Editing a nanobody against a bacterial YbjN domain-containing protein

Target sequence: MNNLLWDLVAVTTTSWAADADSGVVWAGEFDGRRGVRLVQDCRDATTVWFETGDITLRFDAHLFGRTDDVDLQRRFLKFNHKSWPVAVSFDRREDVYLTGRIPAAAVDADMLGVIVGAIHDGVERLFPHCLAAARRGRETSR

Starting nanobody: DVQLQASGGGSVQAGGSLRLSCVASQNLPSNTILGWYRQVPGSQRERVALIKKDTTVYAGSVEGRFTISRDNAKNSIYLQMNNLKPEDSAVYYCRASNKGDYWGQGTQVTVSS

The site centred on a helix near the target's N-terminus, where hydrophobic Leu4, Leu8 and Val11 flanked acidic Asp7, followed by polar Thr14 and Ser15. The starting binder's Ile33 and CDR2 gathered around target Val11, while its Tyr37 and Arg95 made polar bonds to target Asp7. Numbering is sequential along each chain and follows no antibody scheme. All structures and binding effects were computed, not measured, and may be mistaken.

1. With V57L and R95L, the modelled interface improved. In CDR2, Leu57 kept valine's contact with target Val11 and exchanged Thr14 for Ala10. In CDR3, Leu95 gave up arginine's salt bridge to target Asp7 and only grazed Leu4. The binder shifted, bringing its Tyr37 against target Leu4. Neither edit could be credited alone, but the salt bridge was evidently dispensable. This mutant became the incumbent.

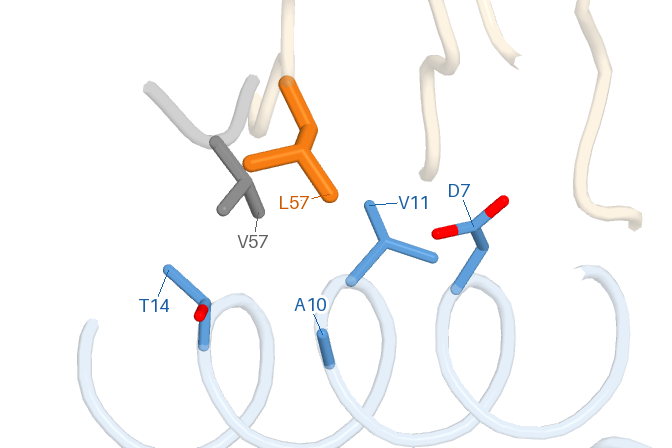
V57L beside target Asp7, Ala10, Val11 and Thr14, with the old side chain gray, the new one orange and target residues blue. Only one of the repeated predictions is pictured each time, with dashes for its possible hydrogen bonds; only those that persist from model to model count as bonds in the text.

2. K52Q with S97G ranked far worse. Lys52, in CDR2, had lain against target Thr12 and Ser15, which the shorter glutamine hardly reached. In CDR3, Gly97 lost serine's contact with target Leu8. Either loss could have contributed, and the incumbent stayed.

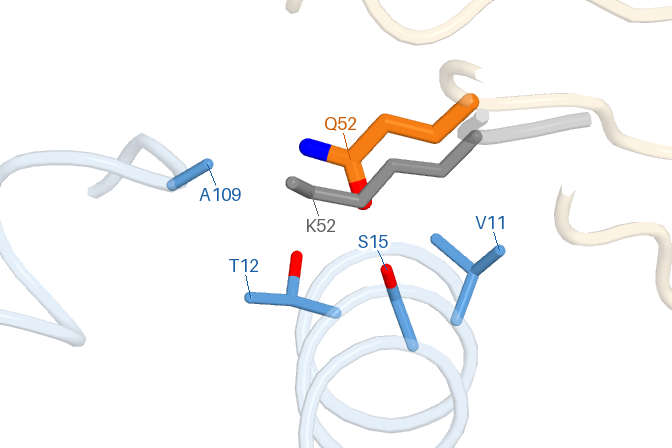
K52Q with target Val11, Thr12, Ser15 and Ala109.

3. L95Y was a predicted gain. Where leucine had skimmed target Leu4, tyrosine rested against both Leu4 and Leu8, its broad ring probably covering more of this hydrophobic patch. Binder Ile33 and Lys52 also reached target Ala109, and Lys52 hydrogen-bonded to Ser15. The mutant took over as incumbent.

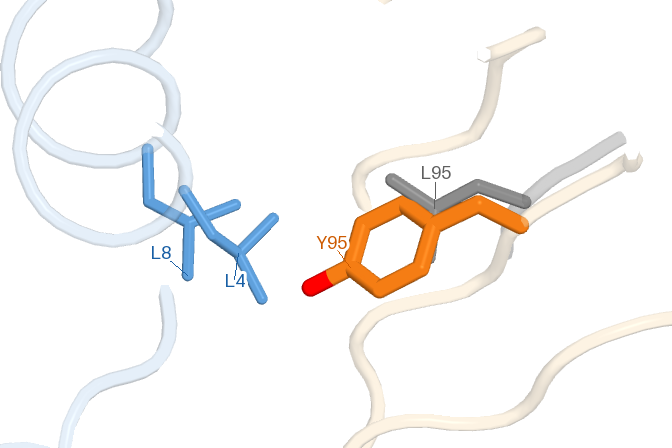
L95Y with target Leu4 and Leu8.

4. The modelled interface deteriorated sharply with Y95G. Without a side chain, position 95 lost target Leu8 and scarcely met Leu4. The binder moved, and its Lys52 left target Ser15. The ring had apparently helped to seat the nanobody, so Tyr95 was retained.

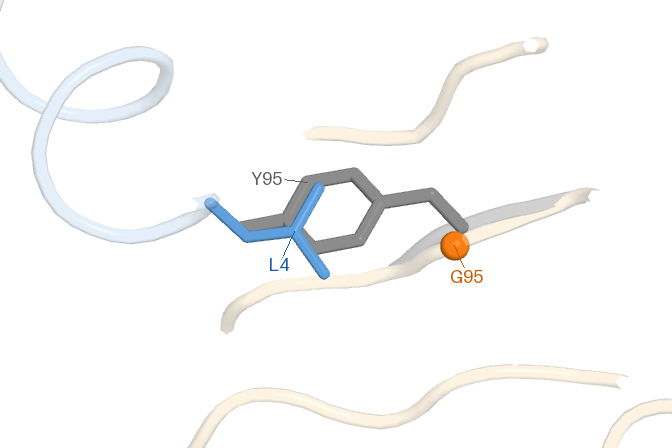
Y95G near target Leu4, with the old binder laid onto the new pose.

5. L57D gave a poorer predicted binder. Leucine had leaned on target Val11, whereas aspartate made only a glancing contact. A short, charged side chain is a poor partner for valine's methyl groups, which likely explained the result. Leu57 stayed.

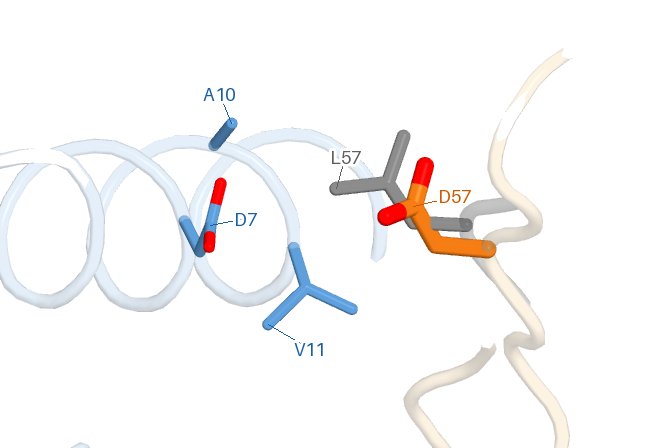
L57D with target Asp7, Ala10 and Val11.

6. L50V left the ranking about the same. The smaller CDR2 side chain kept target Val11 but lost Asp7, while binder Lys52 and Thr55 gained contact with Val11. These neighbours may have compensated for the trimming. The incumbent kept Leu50.

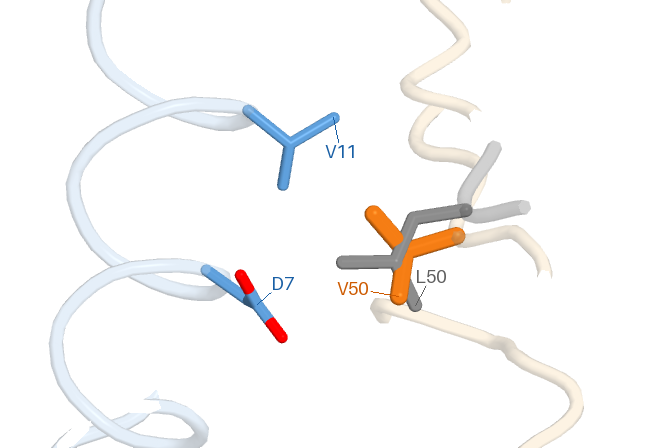
L50V with target Asp7 and Val11.

7. S97N also made little predicted difference. Asparagine preserved serine's contact with target Leu8 and extended to Asp108, in a loop. An extra contact did not by itself bring an advantage, and the edit was not adopted.

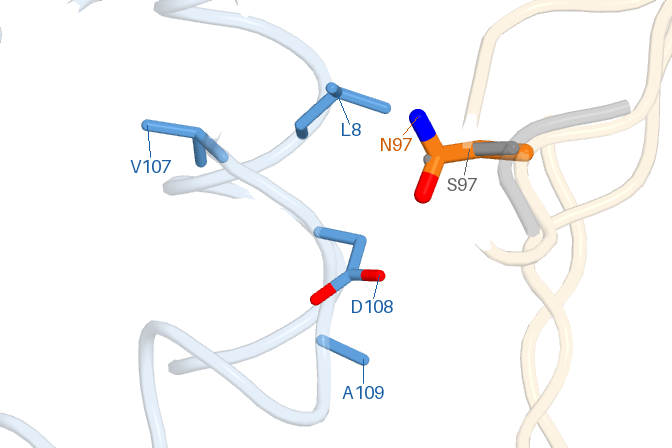
S97N with target Leu8, Val107, Asp108 and Ala109.

8. Y95R, restoring the starting residue, ranked much lower. Arginine regained the salt bridge to target Asp7 and still met Leu4, but abandoned Leu8. The pose shifted, and binder Ile33 lost target Val11 and Ala109. The charge pair seemed a poor exchange for hydrophobic coverage, and the incumbent stood.

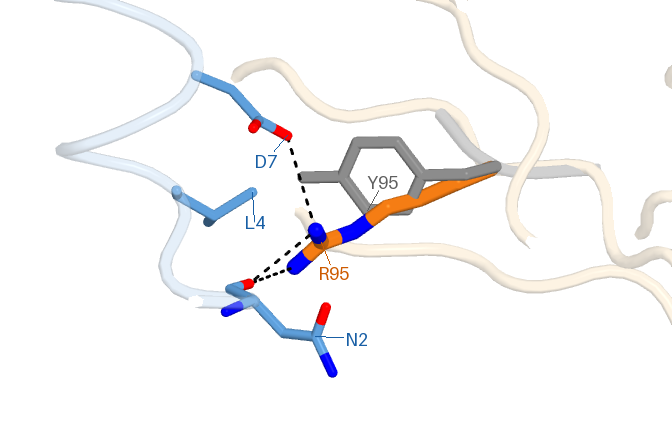
Y95R with target Asn2, Leu4 and Asp7, the old binder laid onto the new pose.

9. N98P was a predicted loss and was dropped. Both residues at this CDR3 position merely brushed target Asp108. The changes lay elsewhere: binder Ser97 left target Leu8, and binder Lys52 lost Ala109 and its hydrogen bond to Ser15. Proline restricts the backbone and may have reshaped the loop.

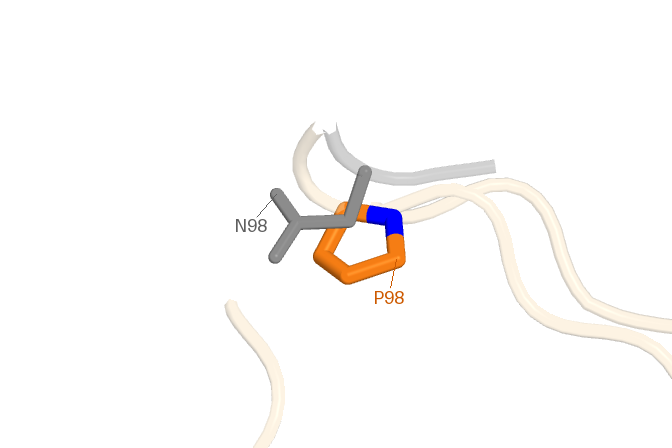
N98P, with no target residue close enough to be drawn.

10. S97Y with D101E ranked far lower. Tyr97 kept target Leu8, reached Asp108 and hydrogen-bonded to the backbone of Val107, while Glu101, like the aspartate before it, stayed marginal. Binder Lys99 gained a salt bridge to target Asp108, but binder Ile33 lost target Ala109 and binder Lys52 lost target Thr12 and its Ser15 bond. The new loop contacts may have come at the expense of the existing fit. Neither edit was kept.

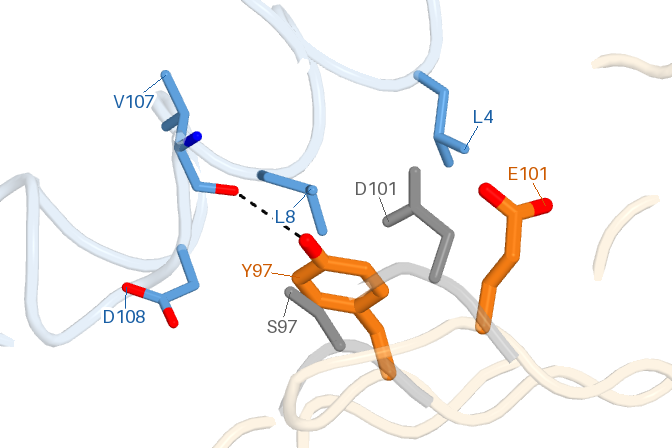
S97Y and D101E with target Leu4, Leu8, Val107 and Asp108.

11. Under S97L and N98F, the modelled interface deteriorated. Leu97 added target Asp108 to the existing Leu8 contact, and Phe98 only skirted Asp108 and Ala109. Binder Ile33 again lost target Ala109, and binder Lys52 left Ser15. Hydrophobic bulk beside an acidic residue perhaps offered little in return. The incumbent was unchanged.

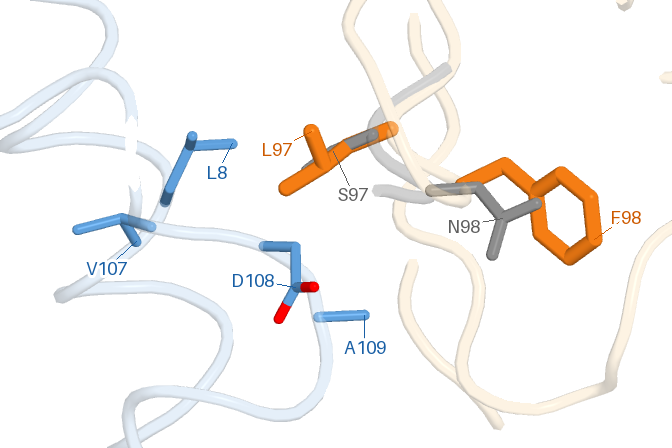
S97L and N98F with target Leu8, Val107, Asp108 and Ala109.

12. L50W with Y95W was a much poorer predicted binder and was discarded. Leu50 had contacted target Asp7 and Val11, and Tyr95 the two target leucines, but the mutant could not be placed reliably. Two tryptophans may have crowded the helix face, though neither could be blamed alone.

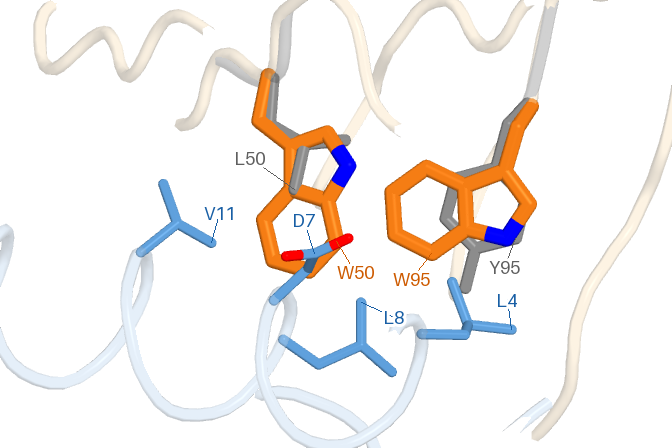
L50W and Y95W laid onto the earlier design's pose, with target Leu4, Asp7, Leu8 and Val11.

13. I33L and L50R together brought a large predicted loss, leaving the incumbent in place. Ile33, in CDR1, had spanned target Leu8, Val11 and Ala109. No trustworthy binding geometry emerged, so new contacts could not be assigned. A long, charged residue beside target Val11, or altered branching at position 33, could have spoiled the fit.

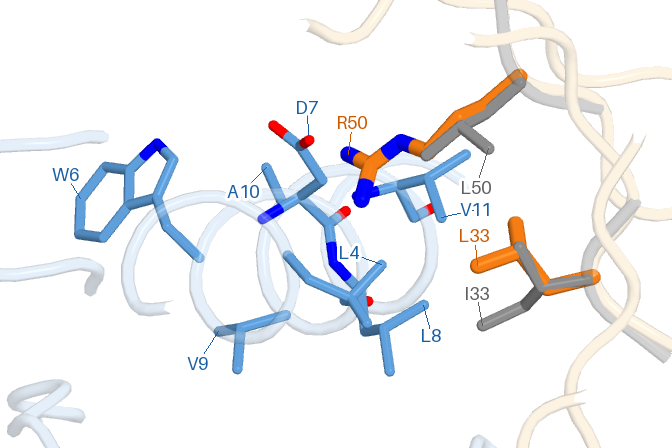
I33L and L50R laid onto the earlier design's pose, with target Leu4, Trp6, Asp7, Leu8, Val9, Ala10 and Val11.

14. Y95H ranked far worse and was set aside. Histidine held target Leu4 but lost Leu8. Its smaller, more polar ring presumably suited the leucine patch less well, so aromatic character alone was not enough.

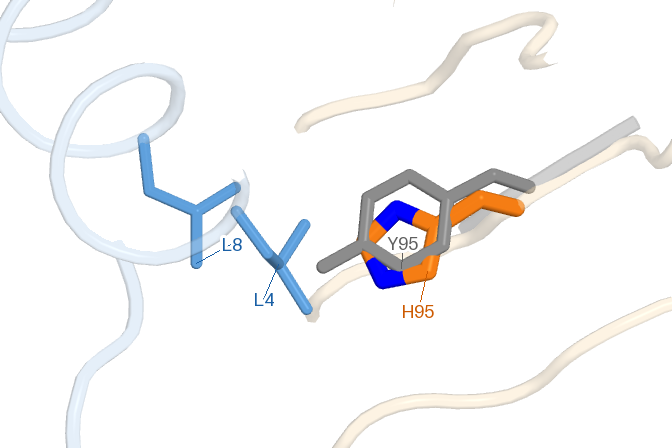
Y95H with target Leu4 and Leu8.

15. Y95F ranked about level with the incumbent, which stayed. Phenylalanine covered both target leucines, as tyrosine had, suggesting that the hydroxyl was unnecessary. Peripheral contacts rearranged: binder Lys52 lost its hydrogen bond to target Ser15, while binder Ser97 and Asn98 bonded to the target backbone at Ala109 and Asp110.

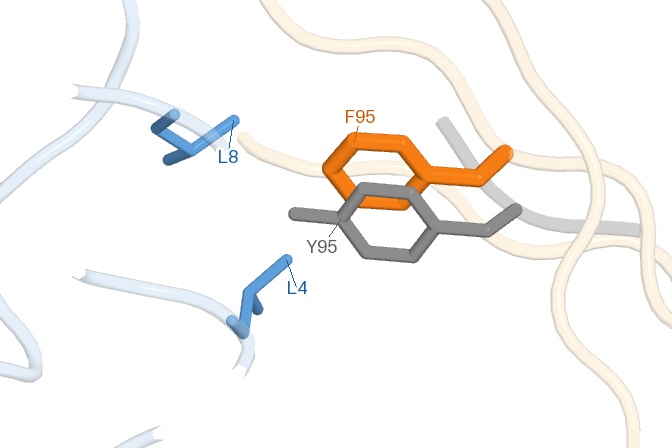
Y95F with target Leu4 and Leu8.

16. The pair L50F and K52M ranked much worse and was not carried forward. It replaced the leucine at target Asp7 and Val11 and the lysine at Thr12, Ser15 and Ala109, and the resulting pose was too uncertain to interpret. Crowding at position 50 was plausible, but the methionine's part remained unknown.

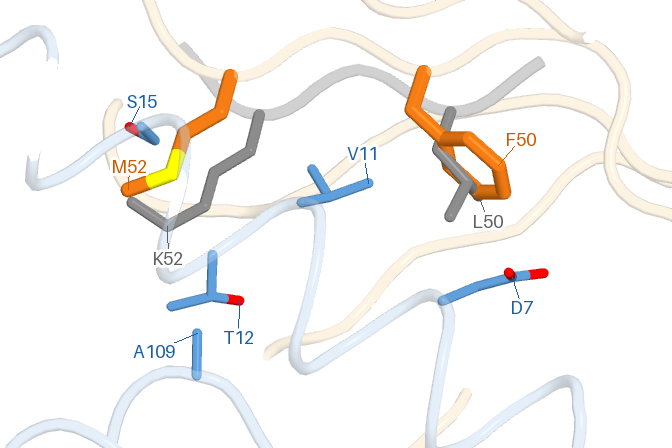
K52M and L50F with target Asp7, Val11, Thr12, Ser15 and Ala109.

17. K52Y produced a better predicted binder. Tyrosine gave up lysine's hydrogen bond to target Ser15, but kept contact with Thr12, Ser15 and Ala109 and added Val11. A broad ring probably covered this group of small side chains better than a flexible, charged chain. This mutant became the incumbent.

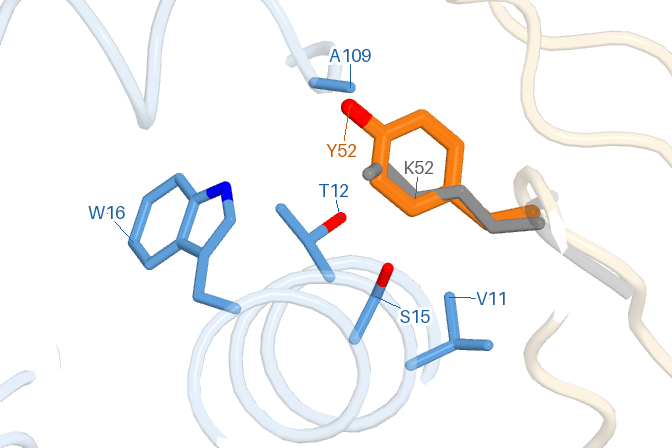
K52Y with target Val11, Thr12, Ser15, Trp16 and Ala109.

18. K53R with Y95L left the ranking essentially unchanged, and the incumbent remained. In CDR2, Arg53 was as marginal to target Ser15 as lysine had been. Leu95 lost target Leu8 and only grazed Leu4, while binder Leu57 gained target Ala10. The contacts did not explain why leucine, previously inferior to tyrosine, was tolerated here; Tyr52 or Arg53 may have compensated.

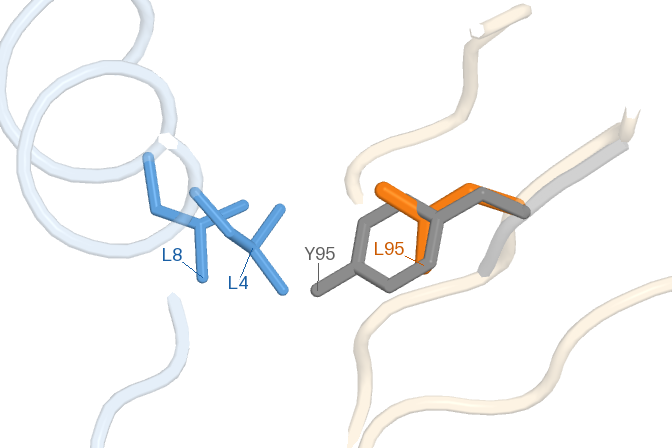
Y95L with target Leu4 and Leu8.

The best design overall was mutant 17, carrying K52Y, V57L and R95Y. It ranked far higher than the start, with a confidently predicted interface.

Final sequence: DVQLQASGGGSVQAGGSLRLSCVASQNLPSNTILGWYRQVPGSQRERVALIYKDTTLYAGSVEGRFTISRDNAKNSIYLQMNNLKPEDSAVYYCYASNKGDYWGQGTQVTVSS

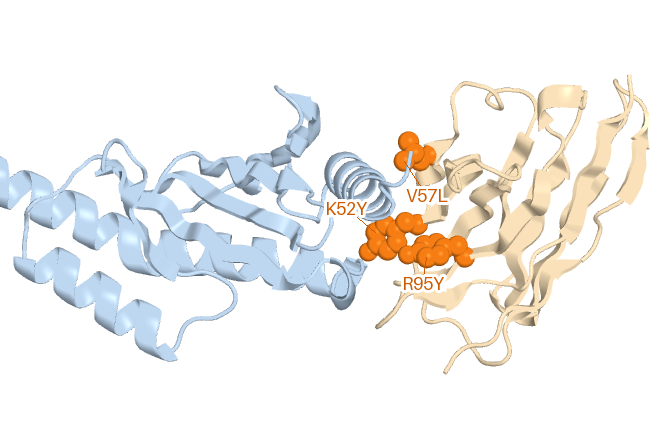
The whole final complex, with the target pale blue, the binder pale orange and side chains that differ from the start as orange spheres.

For this target, the predictions favored hydrophobic coverage of the helix face. Binder position 95 did best with tyrosine or phenylalanine across target Leu4 and Leu8, with leucine tolerated in one setting. Position 52 favored tyrosine over target Val11, Thr12, Ser15 and Ala109. Around target Val11, the preferred arrangement had Ile33, leucine or valine at 50, and leucine at 57. Polar partners complemented this core in the final model: binder Tyr37 and Arg47 engaged target Asp7, and binder Thr55 bonded to Ser15, although these residues were never varied.

The predictions argued against glycine, histidine or arginine at 95, aspartate at 57 and proline at 98. Large residues at 50 and bulky hydrophobic ones at 97 also accompanied predicted losses, but only in paired edits, so those cautions were less certain. Serine and asparagine served about equally at 97. Extra salt bridges or hydrogen bonds were no guarantee of a predicted gain, especially when contact with the helix was lost.